Nanobody changes against the Cas2 endoribonuclease from Methanomicrobiales

The starting design is a nanobody that sits with its framework face and CDR2 against a helical surface of the CRISPR-associated endoribonuclease Cas2. All structures and binding effects here are model predictions, and experiments could show otherwise.

Target sequence: MFVWVAYDISDNNLRTRIADHCKDLGLVRFQKSIFLGESDRATLQMLASLIRREMEEDASGEEDSVAIGTLCGSCQKSLITLGKPVDGSKYRRRPFVIIG

Starting nanobody: QVQLQESGGGLVQAGGSLRLSCAASGRTFSTKLYGWFRQAPGKEREFVAAILAKSGRTNYADSVKGRFTISRDNAKNTVYLQMNSLKPEDTAVYYCAALATTSGGRRQLYWGQGTQVTVSS

Here is the predicted structure of the unmutated complex.
Amino acid sequence: MFVWVAYDISDNNLRTRIADHCKDLGLVRFQKSIFLGESDRATLQMLASLIRREMEEDASGEEDSVAIGTLCGSCQKSLITLGKPVDGSKYRRRPFVIIG
Amino acid sequence: QVQLQESGGGLVQAGGSLRLSCAASGRTFSTKLYGWFRQAPGKEREFVAAILAKSGRTNYADSVKGRFTISRDNAKNTVYLQMNSLKPEDTAVYYCAALATTSGGRRQLYWGQGTQVTVSS
Repeated sequence: MFVWVAYDISDNNLRTRIADHCKDLGLVRFQKSIFLGESDRATLQMLASLIRREMEEDASGEEDSVAIGTLCGSCQKSLITLGKPVDGSKYRRRPFVIIG
Repeated sequence: QVQLQESGGGLVQAGGSLRLSCAASGRTFSTKLYGWFRQAPGKEREFVAAILAKSGRTNYADSVKGRFTISRDNAKNTVYLQMNSLKPEDTAVYYCAALATTSGGRRQLYWGQGTQVTVSS
């Protein structure tokens, strides 16, 4: 089972803490504000609880959002990615997938 | 690098209470958080509670909020789960976990061996 997290957070410190939770729990940065990784339901539940608490205790903006979901292993193969590979410490790795 | 040993499990009547303990040893200074998880027979392991090592902030699964309390004794490197108002659906093996940095600098969850909690009606 794959877990993904996508966030749109205006505050730099809050955004960093959310990203750190994702990294700590084994997810890898997929895009600038998207994490993805193989995980399980218990770890998903813990990650969601940690992120919820961060947003509740920090003065998150009205436009801030976080979405957390799952992907089956075979469903990941259908992802289409476009553009150049990004080399940099901010983006650990982006799957380069061509479908069709 | 972090070793965890749970204790305090057992058989208890519905409505009763138990207190679980988790003694942490080894390289505990790099631990970011401690948590409790549980697994009932035939079910996936699920999150119960977590406590951040620095701030002491706590987090709970919705199914246990108001009934369970996670706490930590920093002097003893021991994490507790106080379980009140126990229900038969709380029956599970309870696992202590620690999120800590490995010698290679990577963060990893370390797991205890588990302790059985059985709640009878």

Numbering runs sequentially along each chain, not by an antibody scheme. Cas2 residues are marked as the target's, and all others belong to the binder.

Phe37, Phe47 and Leu109 gather around target Met46, and Leu33 rests on target Leu50. In CDR2, Asn59 hydrogen-bonds to target Ser49, the Thr58 backbone bonds to target Arg53, and Arg57 forms salt bridges with target Glu54 and Glu57. On the flanks, Asp62 pairs with target Arg52 and Arg107 with target Asp24. Each step changes the template, meaning the best design so far.

1. Thr58→Lys + Asn59→Trp ranks lower than the starting design. The variant cannot be placed reliably, so its contacts are unknown. Tryptophan gives up the small amide that bonds to target Ser49, and lysine brings positive charge near target Arg53. Either could be responsible.

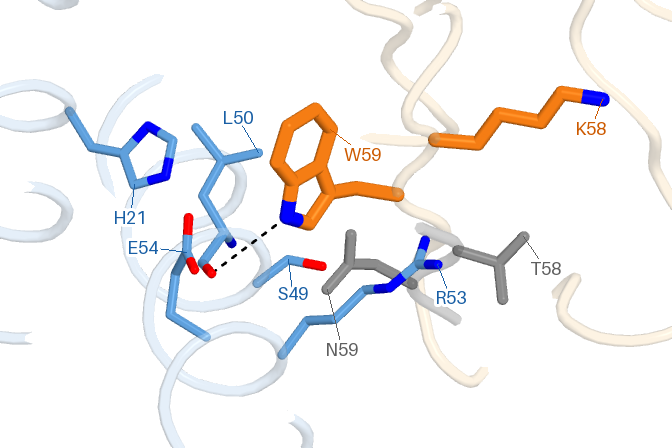
Asn59→Trp and Thr58→Lys near target Ser49, Leu50 and Arg53, with old side chains gray, new ones orange and target residues blue. Only one of the repeated predictions is pictured each time, with dashes for its possible hydrogen bonds; only those that persist from model to model count as bonds in the text.

2. Leu33→Ile + Ala50→Ile + Leu109→Phe is predicted to weaken binding, and no dependable pose emerges. In the template these positions line the hydrophobic patch of target Met46 and Leu50. All remain nonpolar, which suggests that the patch needs the right shape as well as the right chemistry.

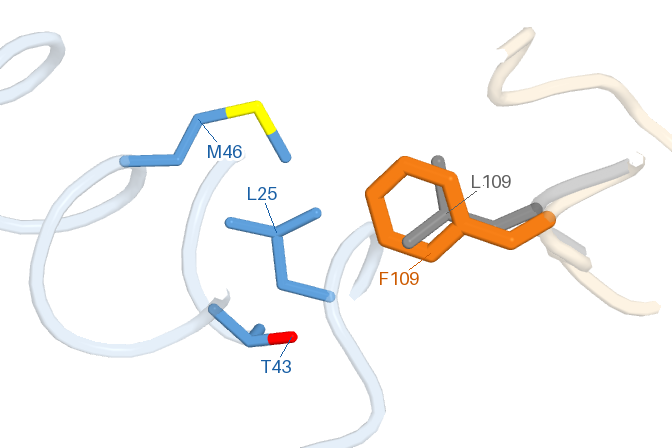
Leu109→Phe, overlaid on the template's pose, with target Leu25, Thr43 and Met46.

3. Leu33→Gly + Arg106→Leu ranks much lower, and its placement is uncertain. Arg106 in CDR3 has no lasting contact to lose. Glycine removes the side chain that meets target Leu50 and may also loosen CDR1, though the two changes are not separated.

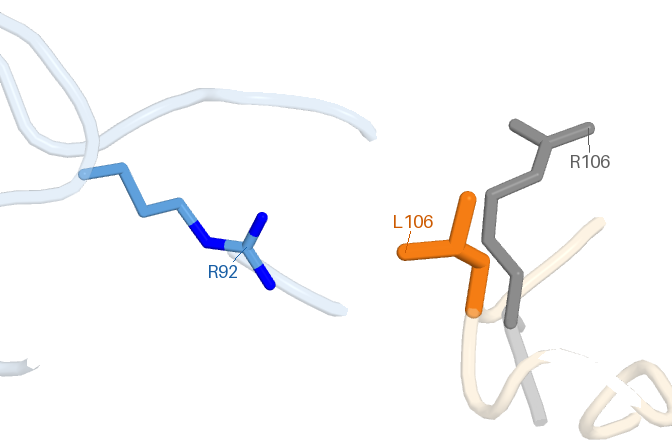
Arg106→Leu, overlaid on the template's pose, with target Arg92.

4. Ala50→Arg + Leu52→Lys + Arg57→Lys is predicted to weaken binding sharply. No trustworthy complex results. Ala50 and Leu52 lie at the edge of target Met46 and Leu50, where burying charges would probably be costly. Lysine at 57 keeps its charge but may not reach target Glu54 and Glu57 as arginine does.

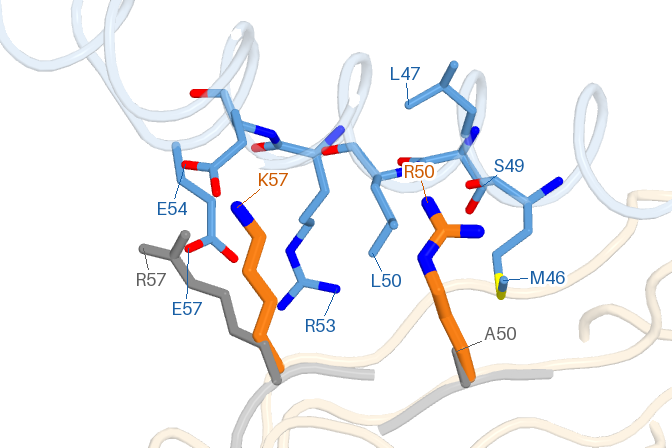
Arg57→Lys and Ala50→Arg, overlaid on the template's pose, with target Met46, Leu50, Glu54 and Glu57.

5. Thr58→Ser + Arg106→Glu ranks much higher and becomes the template. Ser58 keeps the backbone bond to target Arg53, while Glu106 forms a new salt bridge with target Arg94, plausibly because an acid suits that basic loop. The pose also shifts: Leu33 reaches target Leu25, Leu52 settles on target Leu50, and Asn59 bonds to the backbone of target Ser49. Arg45 leaves target Ala42, Leu99 leaves target Asp24, and Phe47 loses its backbone bond to target Gln45. The gain belongs to the pair.

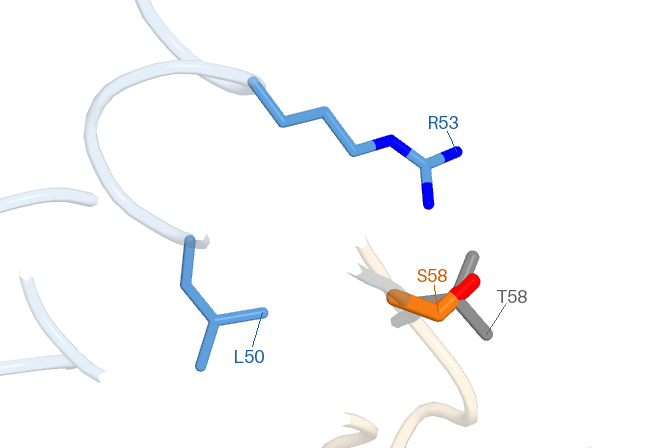
Thr58→Ser, with the old binder overlaid on the new pose, beside target Leu50 and Arg53.

6. With Ala50→Tyr + Glu106→Asp, the design ranks lower. Alanine sits against target Met46, whereas the tyrosine ring lies on target Ser49 and Leu50. The binder moves, pulling Leu33 off target Leu25 and Leu52 off target Leu50, although Lys32 gains a salt bridge with target Asp24. The shorter Asp106 no longer holds target Arg94.

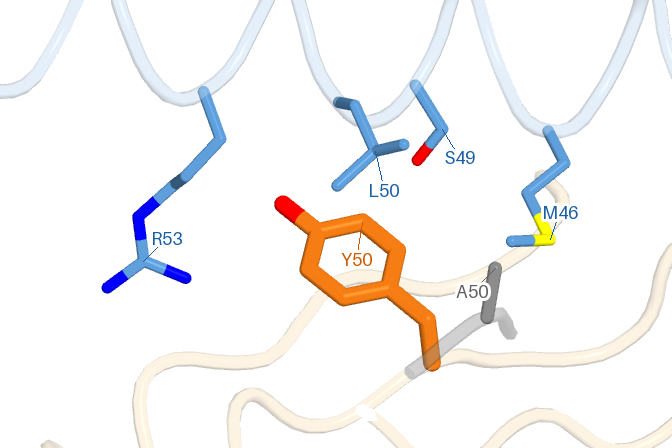
Ala50→Tyr among target Met46, Ser49, Leu50 and Arg53.

7. Ala50→Phe + Leu109→Ile ranks far below the template. Phenylalanine lands where tyrosine did, and the pose shifts with the same losses at Leu33 and Leu52. Ile109 only grazes target Thr43, where leucine also brushed target Asp40, Ala42 and Met46. The repeated shift suggests that a ring at 50 pushes its neighbours out of place.

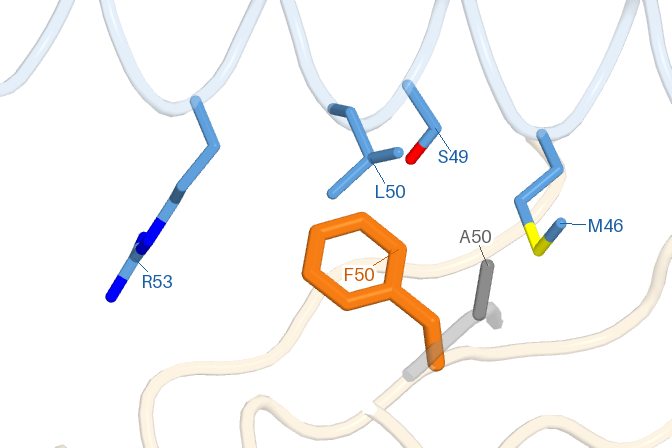
Ala50→Phe among target Met46, Ser49, Leu50 and Arg53.

8. Gly35→Met + Leu52→Met + Leu99→Phe is predicted to weaken binding greatly, leaving the pose unresolved. In the template, Gly35 lies just within reach of target Met46, Leu52 meets target Leu50, and Leu99 meets target Leu25. Longer or bulkier side chains may overfill this space.

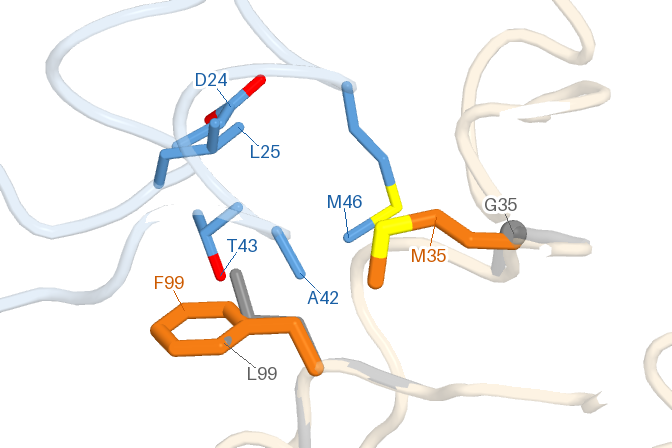
Leu99→Phe and Gly35→Met, overlaid on the template's pose, with target Leu25, Thr43 and Met46.

9. Ser58→Tyr + Arg107→Gln is predicted to strengthen binding, and both changes are carried forward. Tyr58 keeps the backbone bond to target Arg53 and adds side-chain contact with it, as Arg57 loses its own. Aromatic rings often lie favorably against arginine. Arg107 bonded to the backbone of target Asp24 and lay over target Leu25 and Gly26, whereas neutral Gln107 bonds to the backbone of target Leu25. Either change could supply the gain.

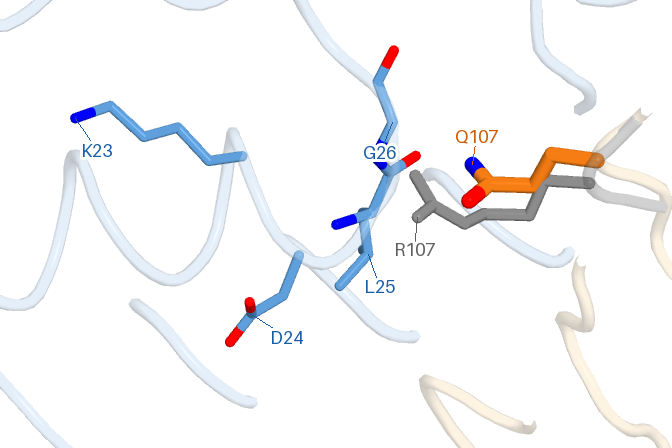
Arg107→Gln beside target Asp24, Leu25 and Gly26.

10. Tyr58→Arg + Leu99→Ile ranks much lower, with no settled placement. As in step 1, a positive side chain near target Arg53 invites repulsion. Isoleucine, which branches closer to the backbone, may also fit target Leu25 less well than leucine.

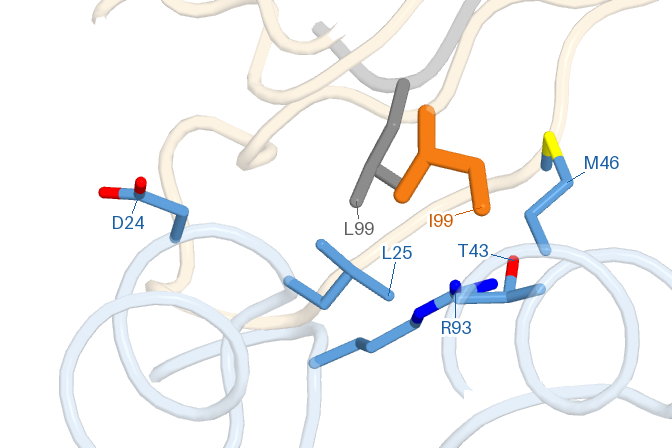
Leu99→Ile, overlaid on the template's pose, with target Asp24, Leu25 and Met46.

11. For Tyr34→Arg + Leu109→Lys, predicted binding is much weaker and the complex is poorly defined. Tyr34 has only marginal contact with target Met46, so it may matter more for supporting CDR1. Leu109 rests against target Asp40, but offering that acid a lysine does not rescue this pair.

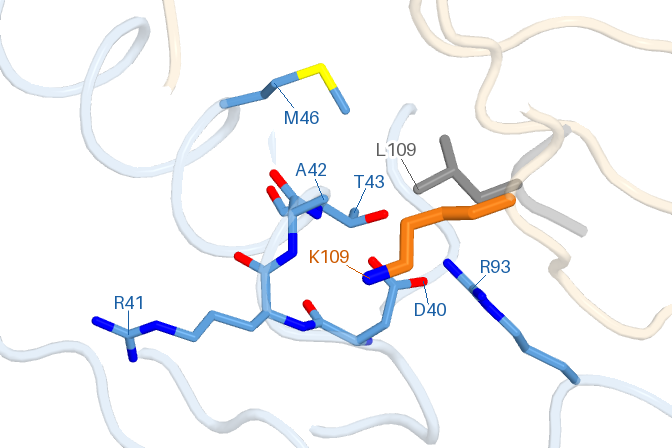
Leu109→Lys, overlaid on the template's pose, with target Asp40, Thr43 and Met46.

12. Leu52→Val + Lys54→Arg ranks about level with the template and is not kept. Valine retains the contact with target Leu50 and gives up the one with target His21. Neither residue at 54 engages the target steadily. A smaller hydrophobic residue at 52 appears sufficient.

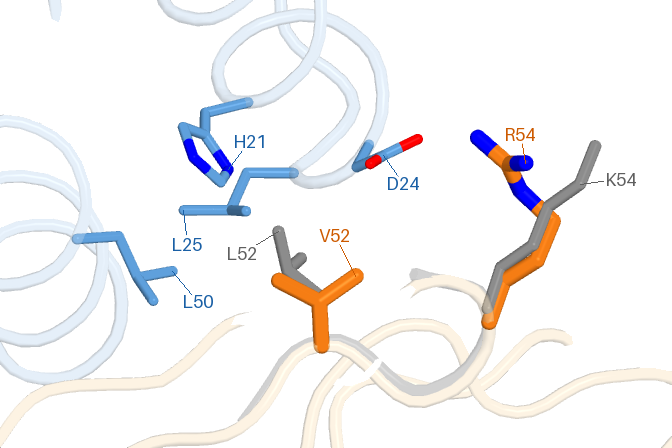
Leu52→Val and Lys54→Arg with target His21, Asp24 and Leu50.

13. Tyr34→Ser + Asn59→Glu ranks far lower, and the binder's position becomes unreliable. Asn59 bonds to both the side chain and backbone of target Ser49. Glutamate is longer and cannot donate a hydrogen bond, so it probably cannot do the same. Losing the Tyr34 ring may also contribute.

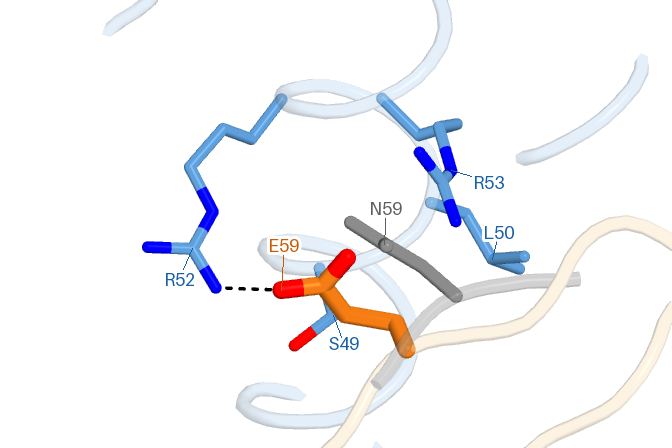
Asn59→Glu beside target Ser49, Arg52 and Arg53.

14. Lys54→Arg + Thr102→Asp leaves predicted binding essentially unchanged, and the template stays. Neither loop position has a lasting target contact before or after, which fits the flat result.

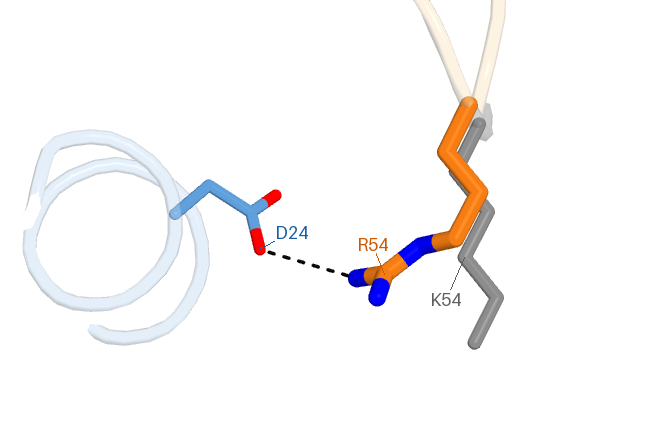
Lys54→Arg with target Asp24.

15. Leu33→Asn + Gly35→Ser + Gly105→Asn is predicted to weaken binding severely. The variant has no convincing pose. Leu33 covers target Leu25 and Met46, and Gly35 borders the latter, so the CDR1 changes put polar groups against a hydrophobic surface. Gly105, at the fringe of target Pro95, may also give CDR3 flexibility it needs.

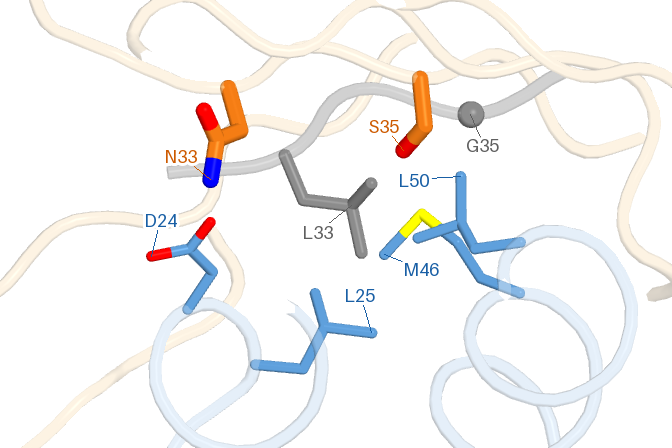
Leu33→Asn and Gly35→Ser with target Leu25, Met46 and Leu50.

16. Lys54→Arg + Thr101→Ile ranks about the same and is set aside. This time Arg54 forms a salt bridge with target Asp24, while position 101 stays clear of the target. An exposed ion pair competes with water, which may explain why it adds so little.

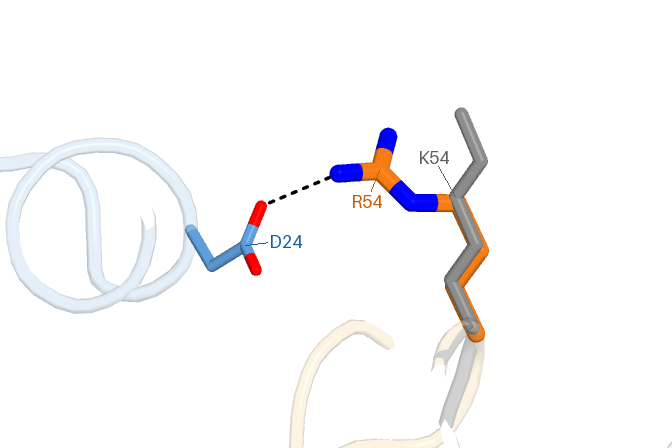
Lys54→Arg near target Asp24.

17. Gly104→Asp + Glu106→Leu makes little difference to the ranking, so the template stands. Asp104 loses glycine's faint contact with target Pro95. Leu106 gives up the salt bridge but still lies against target Arg94. The bridge therefore looks dispensable here, perhaps because side-chain packing serves as well or because Asp104 keeps the loop acidic.

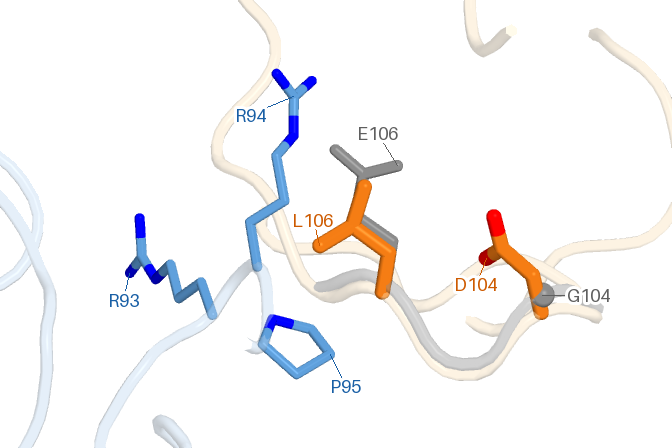
Glu106→Leu and Gly104→Asp beside target Arg93, Arg94 and Pro95.

18. Leu33→Ala + Leu52→Val + Thr102→Asp ranks higher and becomes the template. Ala33 only skims target Leu25 and Met46, where leucine pressed on both. Val52 keeps target Leu50 and trades target His21 for Asp24, while Asp102 makes no steady contact. Phe37 gains target Gln45, and Gln107 loses its bond to target Leu25. Val52 and Asp102 each appeared in level-ranking variants, which points tentatively to Ala33 or to the combination. Smaller nonpolar side chains may let the surfaces seat better.

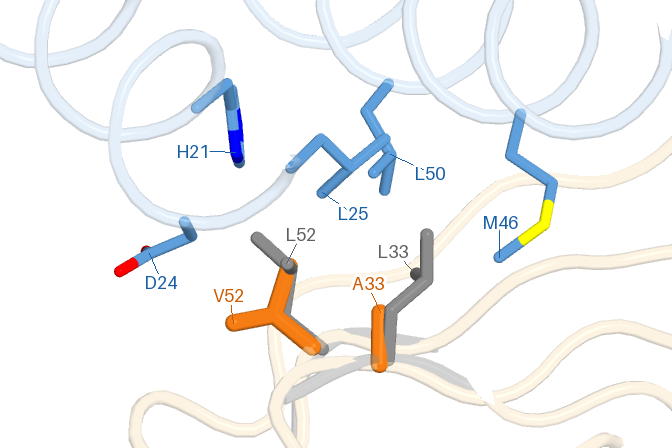
Leu52→Val and Leu33→Ala with target Asp24, Leu25, Met46 and Leu50.

19. Lys54→Arg + Tyr58→Ser + Thr101→Ile ranks on a par with the template and is not adopted. Arg54 again pairs with target Asp24, and Ile101 stays out of contact. Ser58 keeps only the backbone bond to target Arg53, and Arg57 moves back against that residue. Other contacts trade off, with Ala33 closing on target Leu25 and Tyr60 losing its backbone bond to target Arg52. The ring at 58 appears optional in this setting.

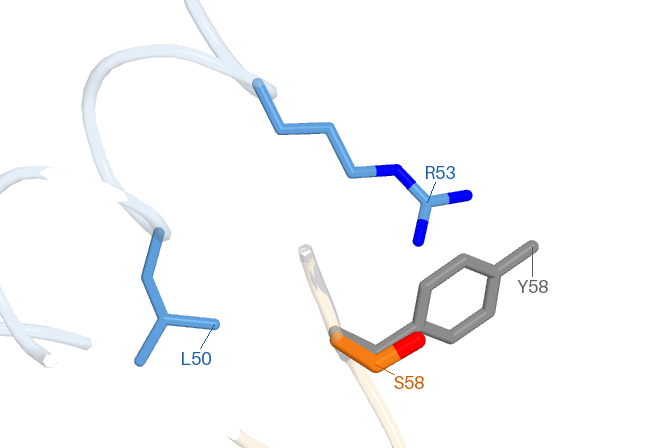
Tyr58→Ser beside target Leu50 and Arg53.

The best design overall comes from step 18. It ranks far above the start and has a confidently predicted interface, carrying Leu33→Ala + Leu52→Val + Thr58→Tyr + Thr102→Asp + Arg106→Glu + Arg107→Gln.

Final nanobody: QVQLQESGGGLVQAGGSLRLSCAASGRTFSTKAYGWFRQAPGKEREFVAAIVAKSGRYNYADSVKGRFTISRDNAKNTVYLQMNSLKPEDTAVYYCAALATDSGGEQQLYWGQGTQVTVSS

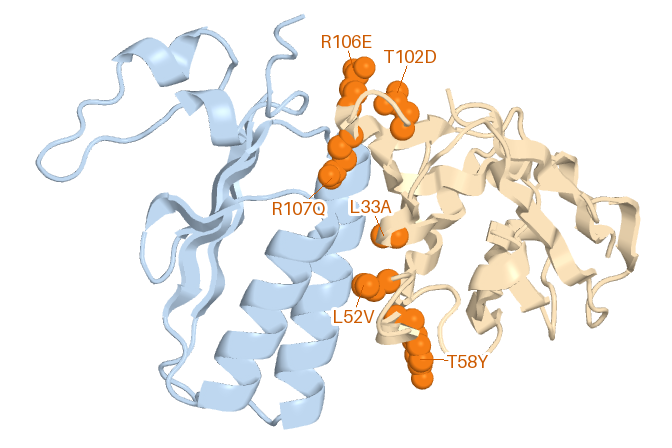
The final complex, with the target pale blue, the binder pale orange and side chains that differ from the start as orange spheres.

The predictions favor a compact nonpolar surface over target Leu25, Met46 and Leu50. Phe37, Phe47 and Leu99 supply the bulk, with alanine at 33 and 50, glycine at 35, and valine or leucine at 52. Along the helix, they favor Asn59 for hydrogen bonds to target Ser49, and tyrosine or serine at 58 with its backbone bonded to target Arg53. The design also retains Arg57 against target Glu54 and Glu57, and Asp62 against target Arg52. In CDR3, glutamate or leucine at 106 meets target Arg94, Gln107 makes a backbone bond to target Arg93, and Leu109 rests on target Asp40. The changes tried at 54, 101 and 102 appear to matter little.

The predictions disfavor large residues at 50, polar or charged groups on the hydrophobic patch, and positive charge at 58. Variants replacing Tyr34, Asn59, Leu99 or Leu109 also all rank lower. Because the changes come in groups, these preferences are inferences, and the best supported is to keep position 50 small.